# A nanobody against a DUF2513 protein, side chain by side chain

Let's begin with a phenylalanine. It sits on a helix near the N terminus of our target, the DUF2513 domain-containing protein from Orrella dioscoreae, and all three binding loops of our starting nanobody reach it. Around it lie valines and leucines, and beyond them runs an acidic loop.

Here is the target: MQREFDLVVTILGGLRDAPAAWLSTAEVVAAVQHPGADAISEERVLHHLHIMEDAGLVTRMDAVVDTRWRLTWTGYDTLDGDEDDDADV

And here is the starting nanobody: QVQLVESGGGLVQAGGSLRLSCAASGSTDGVLKEGWYRQAPGKQRELVATIFVTGSLSYADSVKGRFTISRDNAKNTVYLQMNSLKPEDTAVYYCRHVHWEDHRVTTYWGQGTQVTVSS

Folding the sequences together gives this model.
């Protein structure tokens, strides 16, 4: 079962669709929960955020109060493809 | 780990149709996007069509309305249906996959299949 991959895709979608440019870790955790599905722990979400940062899909900003996350260009491109949006030939 | 094999290329008259296939073998988990690129002699490789993990599709402007990308999950195969072909569609067509594997984003390419459209 590819539950780890599903979580990566869900985090990407949550950050892409968020109303704010940056989300706190707690806001990312909230964004990835689905009604009627198993709850996903903050520990698992944070673990994957760090892996995805290492892979260049997300980036963080450490503020005094909290850590905030957003997609990189590569992160956006993974779901929707920025290379397609500027289809200048 | 992943091997991509294109097929379905060939010689066709302008206005004709071809269907390209890209069969993936090996580890097929974690596909983030898959698609088709093409390269004519002496030109840069260009994006033709993409399927994203979300199910969204994208096409280059030059092929919109003529080409259709689709996927058969049971066969791990992506298709490019090419209709109303023009001589300017002549190129080597490459299949590309982007995977999430081993905590990395990895890109795979096929070896390409030649499409030649004669007038």
């Amino acid at each position: 079962m590819q539950r780890e991959f599903d979580l990566v895709v869900t985090i990407l979608g949550g950050l892409r669709d968020a109303p704010a440019a940056w989300l706190s870790t707690a806001e990312v955790v909230a964004a990835v929960q689905h009604p009627g599905a198993d709850a996903i722990s903050e520990e698992r979400v944070l673990h994957h955020l760090h892996i995805m940062e290492d892979a260049g899909l997300v980036t963080r900003m450490d503020a005094v109060v909290d850590t905030r996350w957003r997609l990189t260009w590569t992160g956006y491109d993974t779901l929707d493809g920025d290379e397609d949006d500027d289809a200048d030939v | 780990q992943v091997q991509l094999v294109e097929s379905g290329g060939g010689l066709v008259q302008a206005g004709g149709s071809l269907r390209l296939s890209c069969a993936a073998s090996g580890s097929t988990d974690g596909v983030l996007k898959e698609g088709w690129y093409r390269q004519a002699p002496g030109k840069q490789r260009e994006l033709v069509a993409t399927i994203f993990v979300t199910g969204s599709l994208s096409y280059a402007d030059s092929v919109k309305g003529r080409f259709t990308i689709s996927r058969d999950n049971a066969k791990n195969t992506v298709y490019l249906q090419m209709n109303s072909l023009k001589p300017e569609d002549t190129a080597v067509y490459y299949c590309r996959h982007v995977h999430w594997e081993d905590h990395r984003v990895t890109t795979y390419w096929g070896q390409g299949t030649q499409v030649t459209v004669s007038s």

Numbering is sequential along each chain and follows no antibody scheme. Nothing here is measured: the structures are computed, and each outcome reflects how a prediction model rates the interface.

At the outset, that phenylalanine, target Phe5, meets the binder's Leu32 from CDR1, Val53 from CDR2 and Trp100 from CDR3. Binder Lys33 forms a salt bridge with target Asp77, while binder Phe52 and Thr54 rest against target Leu79. Each mutant is built on the best design so far and compared with it.

## CDR1 and CDR2, from the helix to the acidic loop

We start with G30H+F52W, which is predicted to bind more weakly. In the starting design, Gly30 of CDR1 only grazes target Phe5, and Phe52 of CDR2 lies along target Leu79, Asp80 and Gly81. Both changes add bulk, which may be hard to accommodate, but the mutant has no reliable pose in which to check that. We keep the starting design.

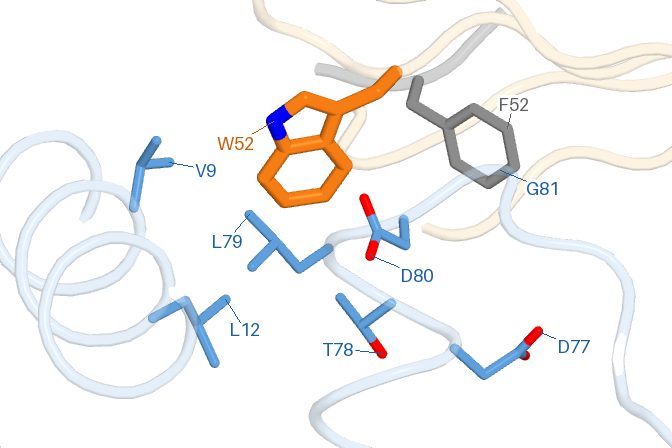
The F52W change beside target Leu79, Asp80 and Gly81, with the old side chain gray, the new one orange and target residues blue. These views use one predicted model apiece and draw its polar contacts as dashes; the description keeps to bonds found in a majority of the models.

The mutant L32F+T54R is strongly disfavored by the calculation. Before the changes, binder Leu32 touches target Phe5 and Thr78, and binder Thr54 touches target Leu79. Afterward the model cannot place the nanobody with confidence, so we have no contacts to explain the result or to assign it to either change.

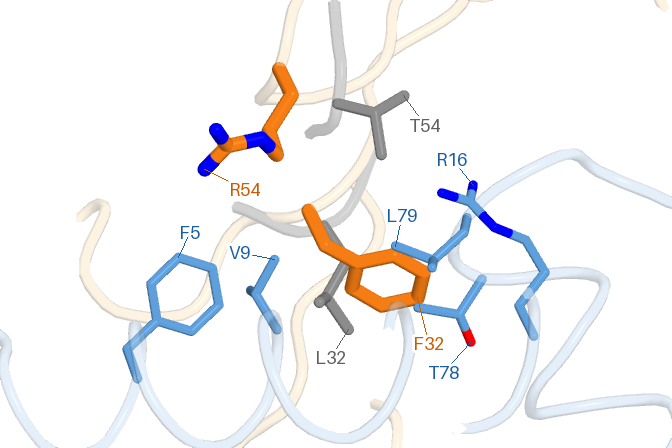
L32F+T54R laid onto the earlier design's pose, near target Phe5, Val9, Arg16, Thr78 and Leu79.

Now take L32F+S58K, which is predicted to bind much more tightly. Binder Phe32 keeps the leucine's contacts with target Phe5 and Thr78 and also reaches Val8 and Leu12. Plausibly the ring fills a hydrophobic hollow that leucine leaves partly empty. In CDR2, Ser58 has no stable partner, whereas Lys58 brushes target Gly81, Asp82 and Glu83, bringing positive charge to an acidic stretch. We cannot divide the credit, and both changes go forward in the best design so far.

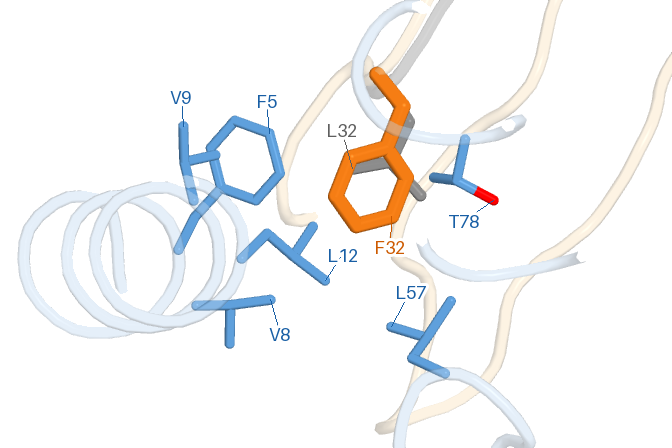
The L32F change among target Phe5, Val8, Leu12 and Thr78.

## Around the target's Phe5

With G30F+R96Y, the modelled interaction gets weaker. Binder Phe30 covers target Met1, Gln2 and Phe5, where glycine hardly makes contact. In CDR3, however, Arg96 has a salt bridge to target Asp86, and Tyr96 finds no lasting partner. The pose also shifts, and binder Phe32 picks up target Val9. Perhaps the lost charge pair outweighs the added packing.

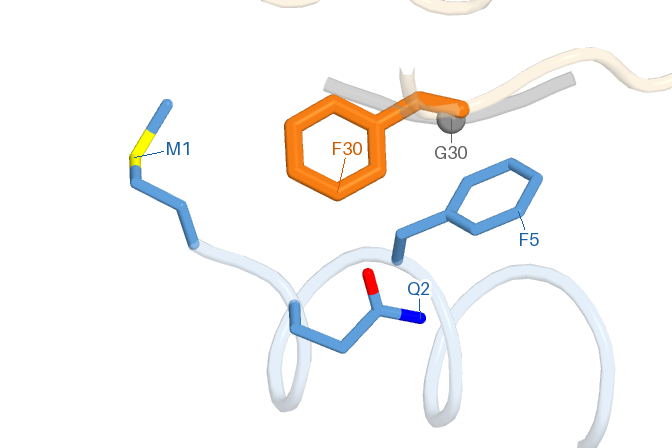
The G30F change next to target Met1, Gln2 and Phe5.

Next comes V53I+W100F, which is expected to be a weaker binder. Binder Ile53 touches target Phe5 and Val9, just as valine does. Binder Trp100 spans target Phe5, Val8, Ile51, Ala55 and Leu57, and the smaller Phe100 lets go of Ile51 and Ala55. This suggests that the patch suits the breadth of an indole, although the isoleucine may contribute to the loss.

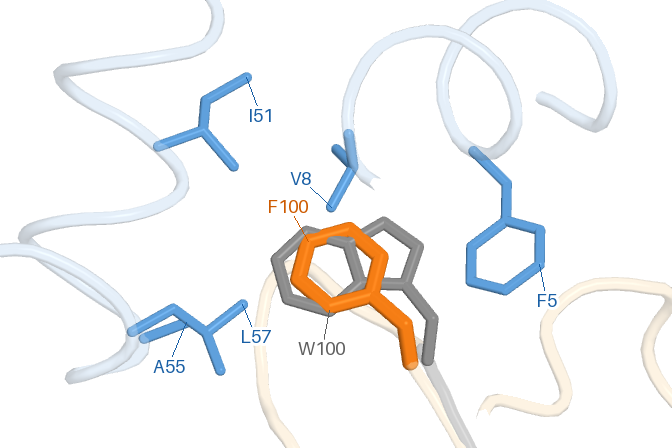
The W100F change facing target Phe5, Val8, Ile51, Ala55 and Leu57.

## The acidic loop and its hydrophobic neighbors

The mutant V31F+K58F is far inferior by the score. In CDR1, residue 31 merely skims target Phe5, whether it is valine or phenylalanine. Binder Phe58 lies against target Glu83, replacing the lysine's light contact with Gly81, Asp82 and Glu83. One reading is that a nonpolar ring is a poor substitute for a positive charge beside these carboxylates.

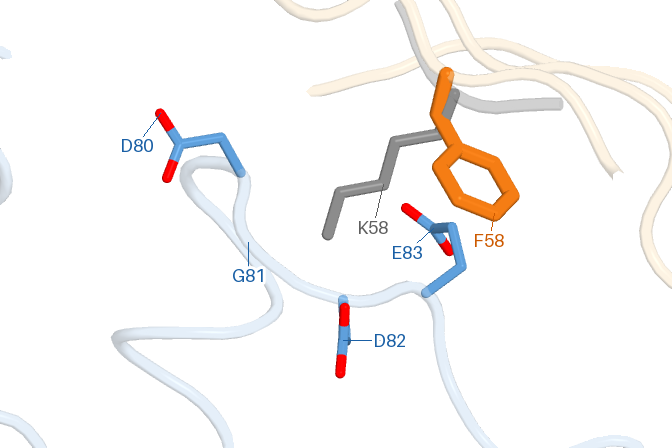
The K58F change alongside target Asp80, Gly81, Asp82 and Glu83.

Both changes in F52R+T54L fall in CDR2, and the mutant is predicted to bind much more weakly. It replaces the ring that lies on target Leu79 and Asp80, along with the threonine that also meets Leu79. Arginine might seem a natural partner for an acidic loop, but it may cover that leucine poorly. With no dependable pose, this remains a guess.

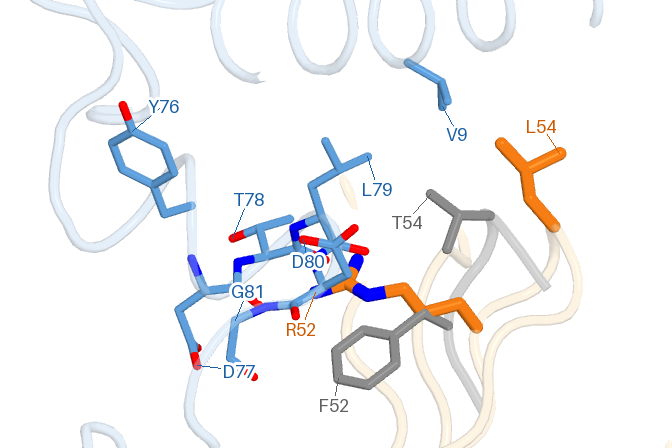
F52R+T54L superimposed on the earlier design's pose, with target Val9 and the stretch from Tyr76 to Gly81.

## The hydrophobic center and its rim

For F32T+W100Y, the modelled interaction gets much weaker. Binder Phe32 and Trp100 both press on target Phe5 and Val8, and between them they extend to Leu12, Thr78, Ile51, Ala55 and Leu57. Each replacement is smaller and carries a hydroxyl, so lost hydrophobic packing is a reasonable suspicion. The mutant's placement is too uncertain to confirm it.

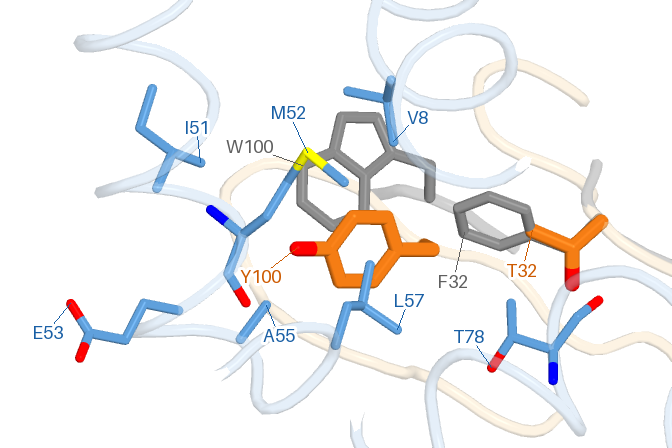
F32T+W100Y laid onto the earlier design's pose, among target Val8, Ile51, Ala55, Leu57 and Thr78.

The CDR1 mutant G30N+V31I is predicted to bind about as tightly as the best design so far. Binder Asn30 settles against target Phe5 more fully than glycine does, Ile31 stays as marginal as valine, and binder Phe32 adds target Val9. Extra contact does not always register as a gain, and neither change is kept.

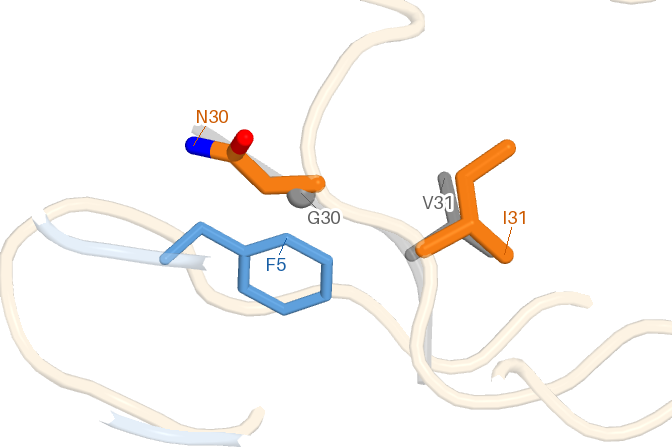
The G30N and V31I changes beside target Phe5.

With K33H+V105L, the modelled interaction is essentially unchanged. In CDR1, His33 gives up the lysine's salt bridge to target Asp77 but keeps the hydrogen bond to its backbone. It also rests on target Thr78 and bonds to that backbone. In CDR3, Leu105 meets target Leu57 as valine does. Elsewhere, binder Thr54 gains target Asp80, and binder Phe32 loses target Val8. These trades may cancel, and we stay with Lys33 and Val105.

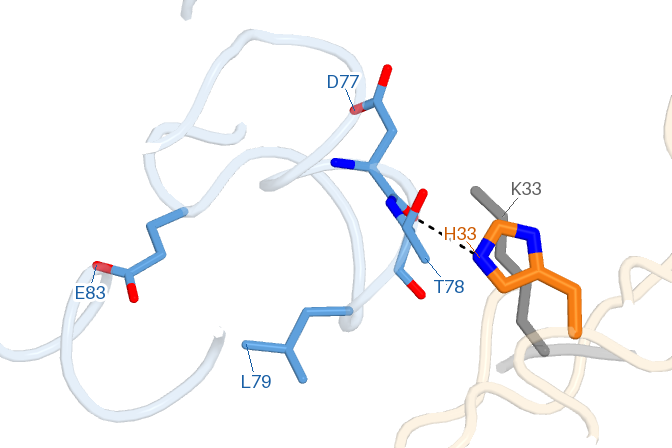
The K33H change near target Asp77, Thr78, Leu79 and Glu83.

Consider F32M+F52Y, which the calculation strongly disfavors. Binder Met32 holds on to target Phe5 and Thr78 but loses Val8 and Leu12, leaving the same partners that leucine has. Binder Tyr52 preserves the packing on target Leu79 and Asp80 and adds a hydrogen bond to the Gly81 backbone. The emptier hollow is a likely cause, though the new hydroxyl could carry its own cost.

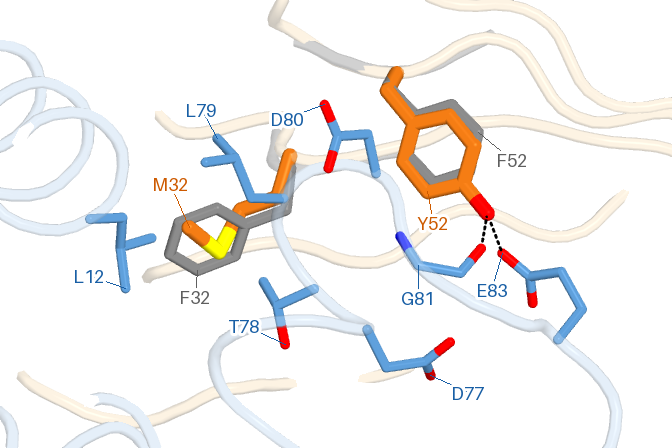
F32M+F52Y with target Leu12, Thr78, Leu79, Asp80 and Gly81.

## The CDR2 face

The mutant T54R+S56K is expected to be a stronger binder. Where binder Thr54 touches only target Leu79, Arg54 lies against both Val9 and Leu79 and forms salt bridges with Asp17 and Asp80. Arginine seems to suit this spot, with a hydrocarbon stem for the nonpolar residues and a charged tip for the acids. Binder Ser56 scarcely reaches target Asp80, while Lys56 leans on it and hydrogen bonds to its backbone. Both changes join the best design so far.

Recall that Phe32 and Arg54 together fare much worse in the calculation when binder positions 56 and 58 are serines. Their value therefore appears to depend on the surrounding sequence.

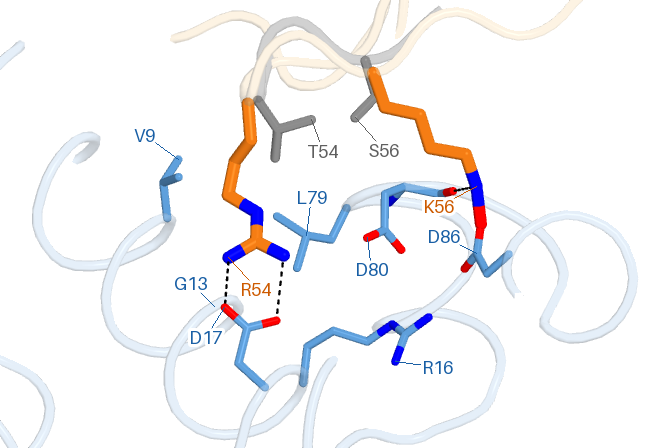
T54R+S56K among target Val9, Arg16, Asp17, Leu79 and Asp80.

On this background, F52Y+V53T is predicted to bind far more weakly. Binder Tyr52 retains the phenylalanine's contacts with target Leu79, Asp80 and Gly81. Binder Thr53 keeps target Val9 but loses Phe5. Meanwhile, binder Phe32 gains target Val9, and binder Lys56 comes close to the like charge of target Arg16. A polar group on a nonpolar surface and charge repulsion could both matter, and we cannot clear the tyrosine either.

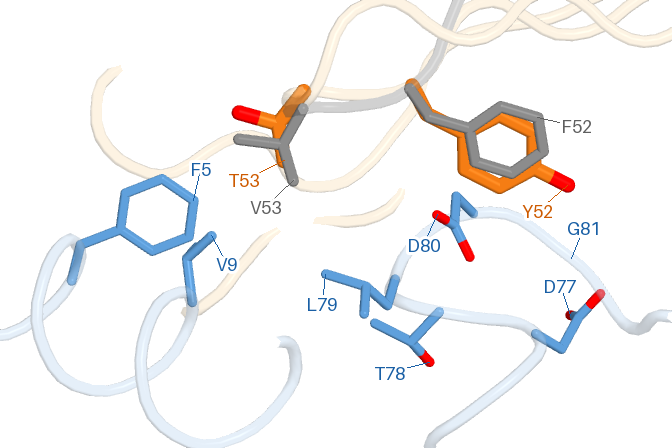
F52Y+V53T facing target Phe5, Val9, Leu79, Asp80 and Gly81.

## CDR1 and CDR3 at the N-terminal helix

The mutant D29L+V31L is much inferior by the score. In the best design so far, binder Asp29 just grazes target Met1 and Phe5, and binder Val31 grazes Phe5. Such faint contacts do not explain so large a drop, and the mutant yields no trustworthy pose.

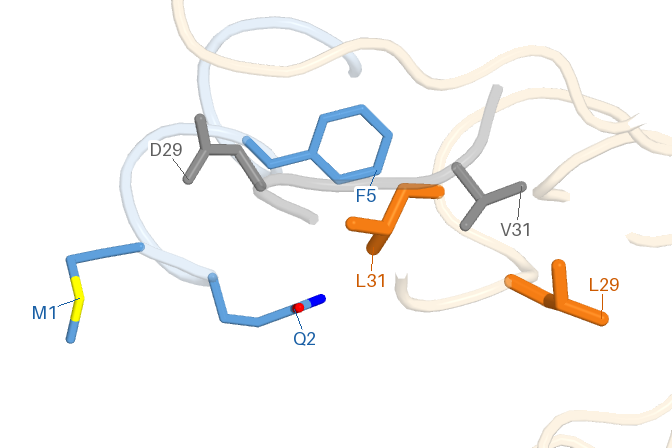
D29L+V31L placed on the earlier design's pose, near target Met1, Gln2 and Phe5.

With V31I+H99K, the modelled interaction becomes far weaker. Binder Val31 is peripheral, His99 in CDR3 has no consistent target contact, and the mutant cannot be placed reliably. Since Ile31 is tolerated alongside G30N on an earlier background, suspicion leans toward Lys99, perhaps through an effect on loop shape.

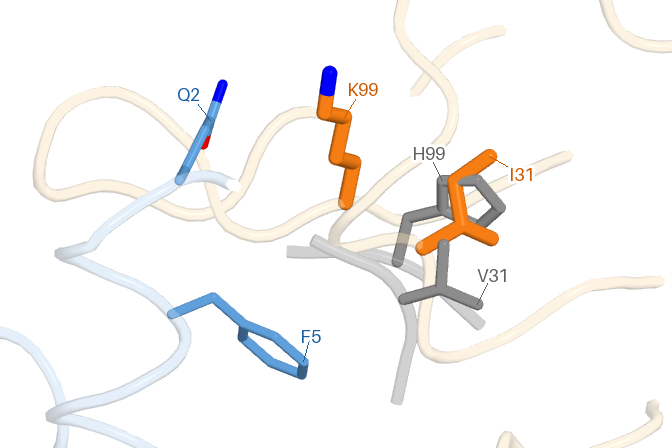
V31I+H99K with target Gln2 and Phe5.

The pair F32L+W100F is expected to make a much weaker binder. Returning binder residue 32 to leucine gives up its contacts with target Val8 and Leu12. Binder Phe100 this time keeps target Val8, Ile51, Ala55 and Leu57 but loses Phe5, and binder Lys33 gains target Thr78. In both mutants that carry it, Phe100 seems too small to cover the whole patch.

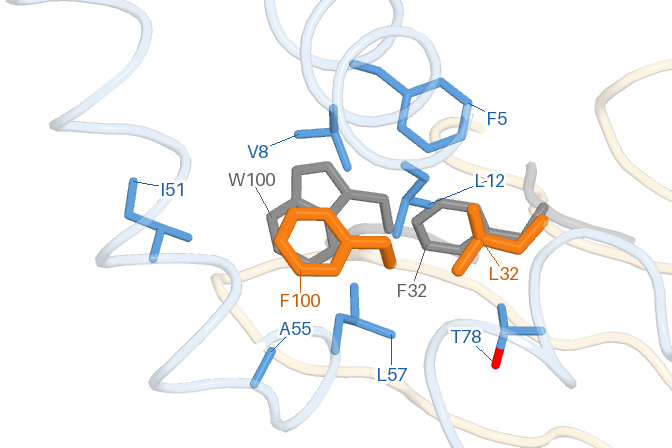
F32L+W100F among target Phe5, Val8, Leu12, Ile51, Ala55 and Leu57.

The mutant D29S+F32Y is heavily disfavored by the calculation. Binder Asp29 sits at the fringe by target Met1 and Phe5, while binder Phe32 nestles among target Phe5, Val8, Leu12 and Thr78. Tyrosine might push a hydroxyl into that largely nonpolar hollow. However, the pose is uncertain, and the other mutant lacking Asp29 also falls sharply, so either change could be responsible.

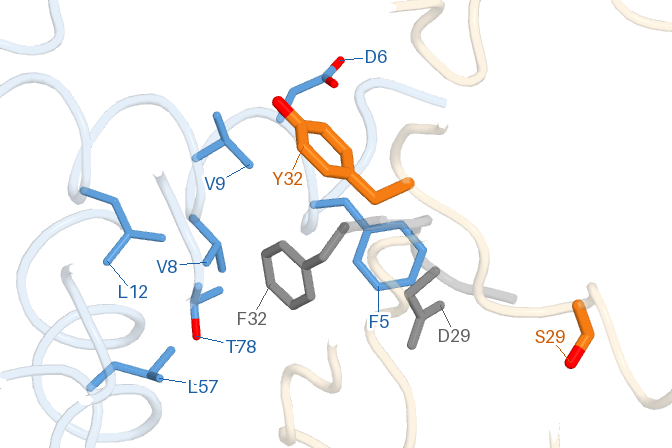
D29S+F32Y laid onto the earlier design's pose, around target Phe5, Val8, Leu12 and Thr78.

## The whole interface

The best design overall carries L32F+T54R+S56K+S58K. It is predicted to bind much more tightly than the starting nanobody, with moderate confidence in the modelled interface.

Its sequence is: QVQLVESGGGLVQAGGSLRLSCAASGSTDGVFKEGWYRQAPGKQRELVATIFVRGKLKYADSVKGRFTISRDNAKNTVYLQMNSLKPEDTAVYYCRHVHWEDHRVTTYWGQGTQVTVSS

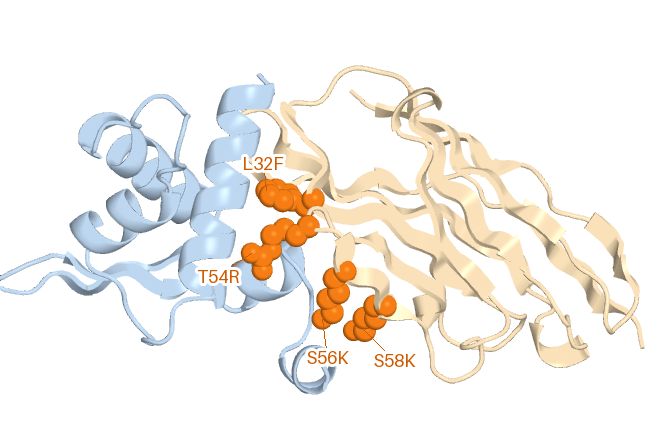
The whole final complex, with the target pale blue, the binder pale orange and the side chains that differ from the start as orange spheres.

So what does this target want? Because the changes come in pairs, our answer for any one position is an inference. The predictions favor a hydrophobic center around target Phe5. On the binder, that means phenylalanine at 32 to reach target Val8 and Leu12, tryptophan at 100 to stretch across to target Ile51 and Ala55, and valine at 53 against target Val9. Binder Phe52 covers target Leu79, while binder His103 and Val105 meet target Ile51 and Leu57.

Toward the acidic residues, the predictions favor positive side chains: binder Arg54 between target Asp17 and Asp80, and lysines at 56 and 58 along the acidic loop. Binder position 33 accepts lysine or histidine, each bonding to the backbone of target Asp77.

They disfavor mutants that shrink the central rings, add hydroxyls to the hydrophobic center, or replace binder Phe52. They also give no reward to mutants with extra hydrophobic bulk at binder positions 29 to 31, and they suggest caution in replacing binder Asp29, Arg96 or His99.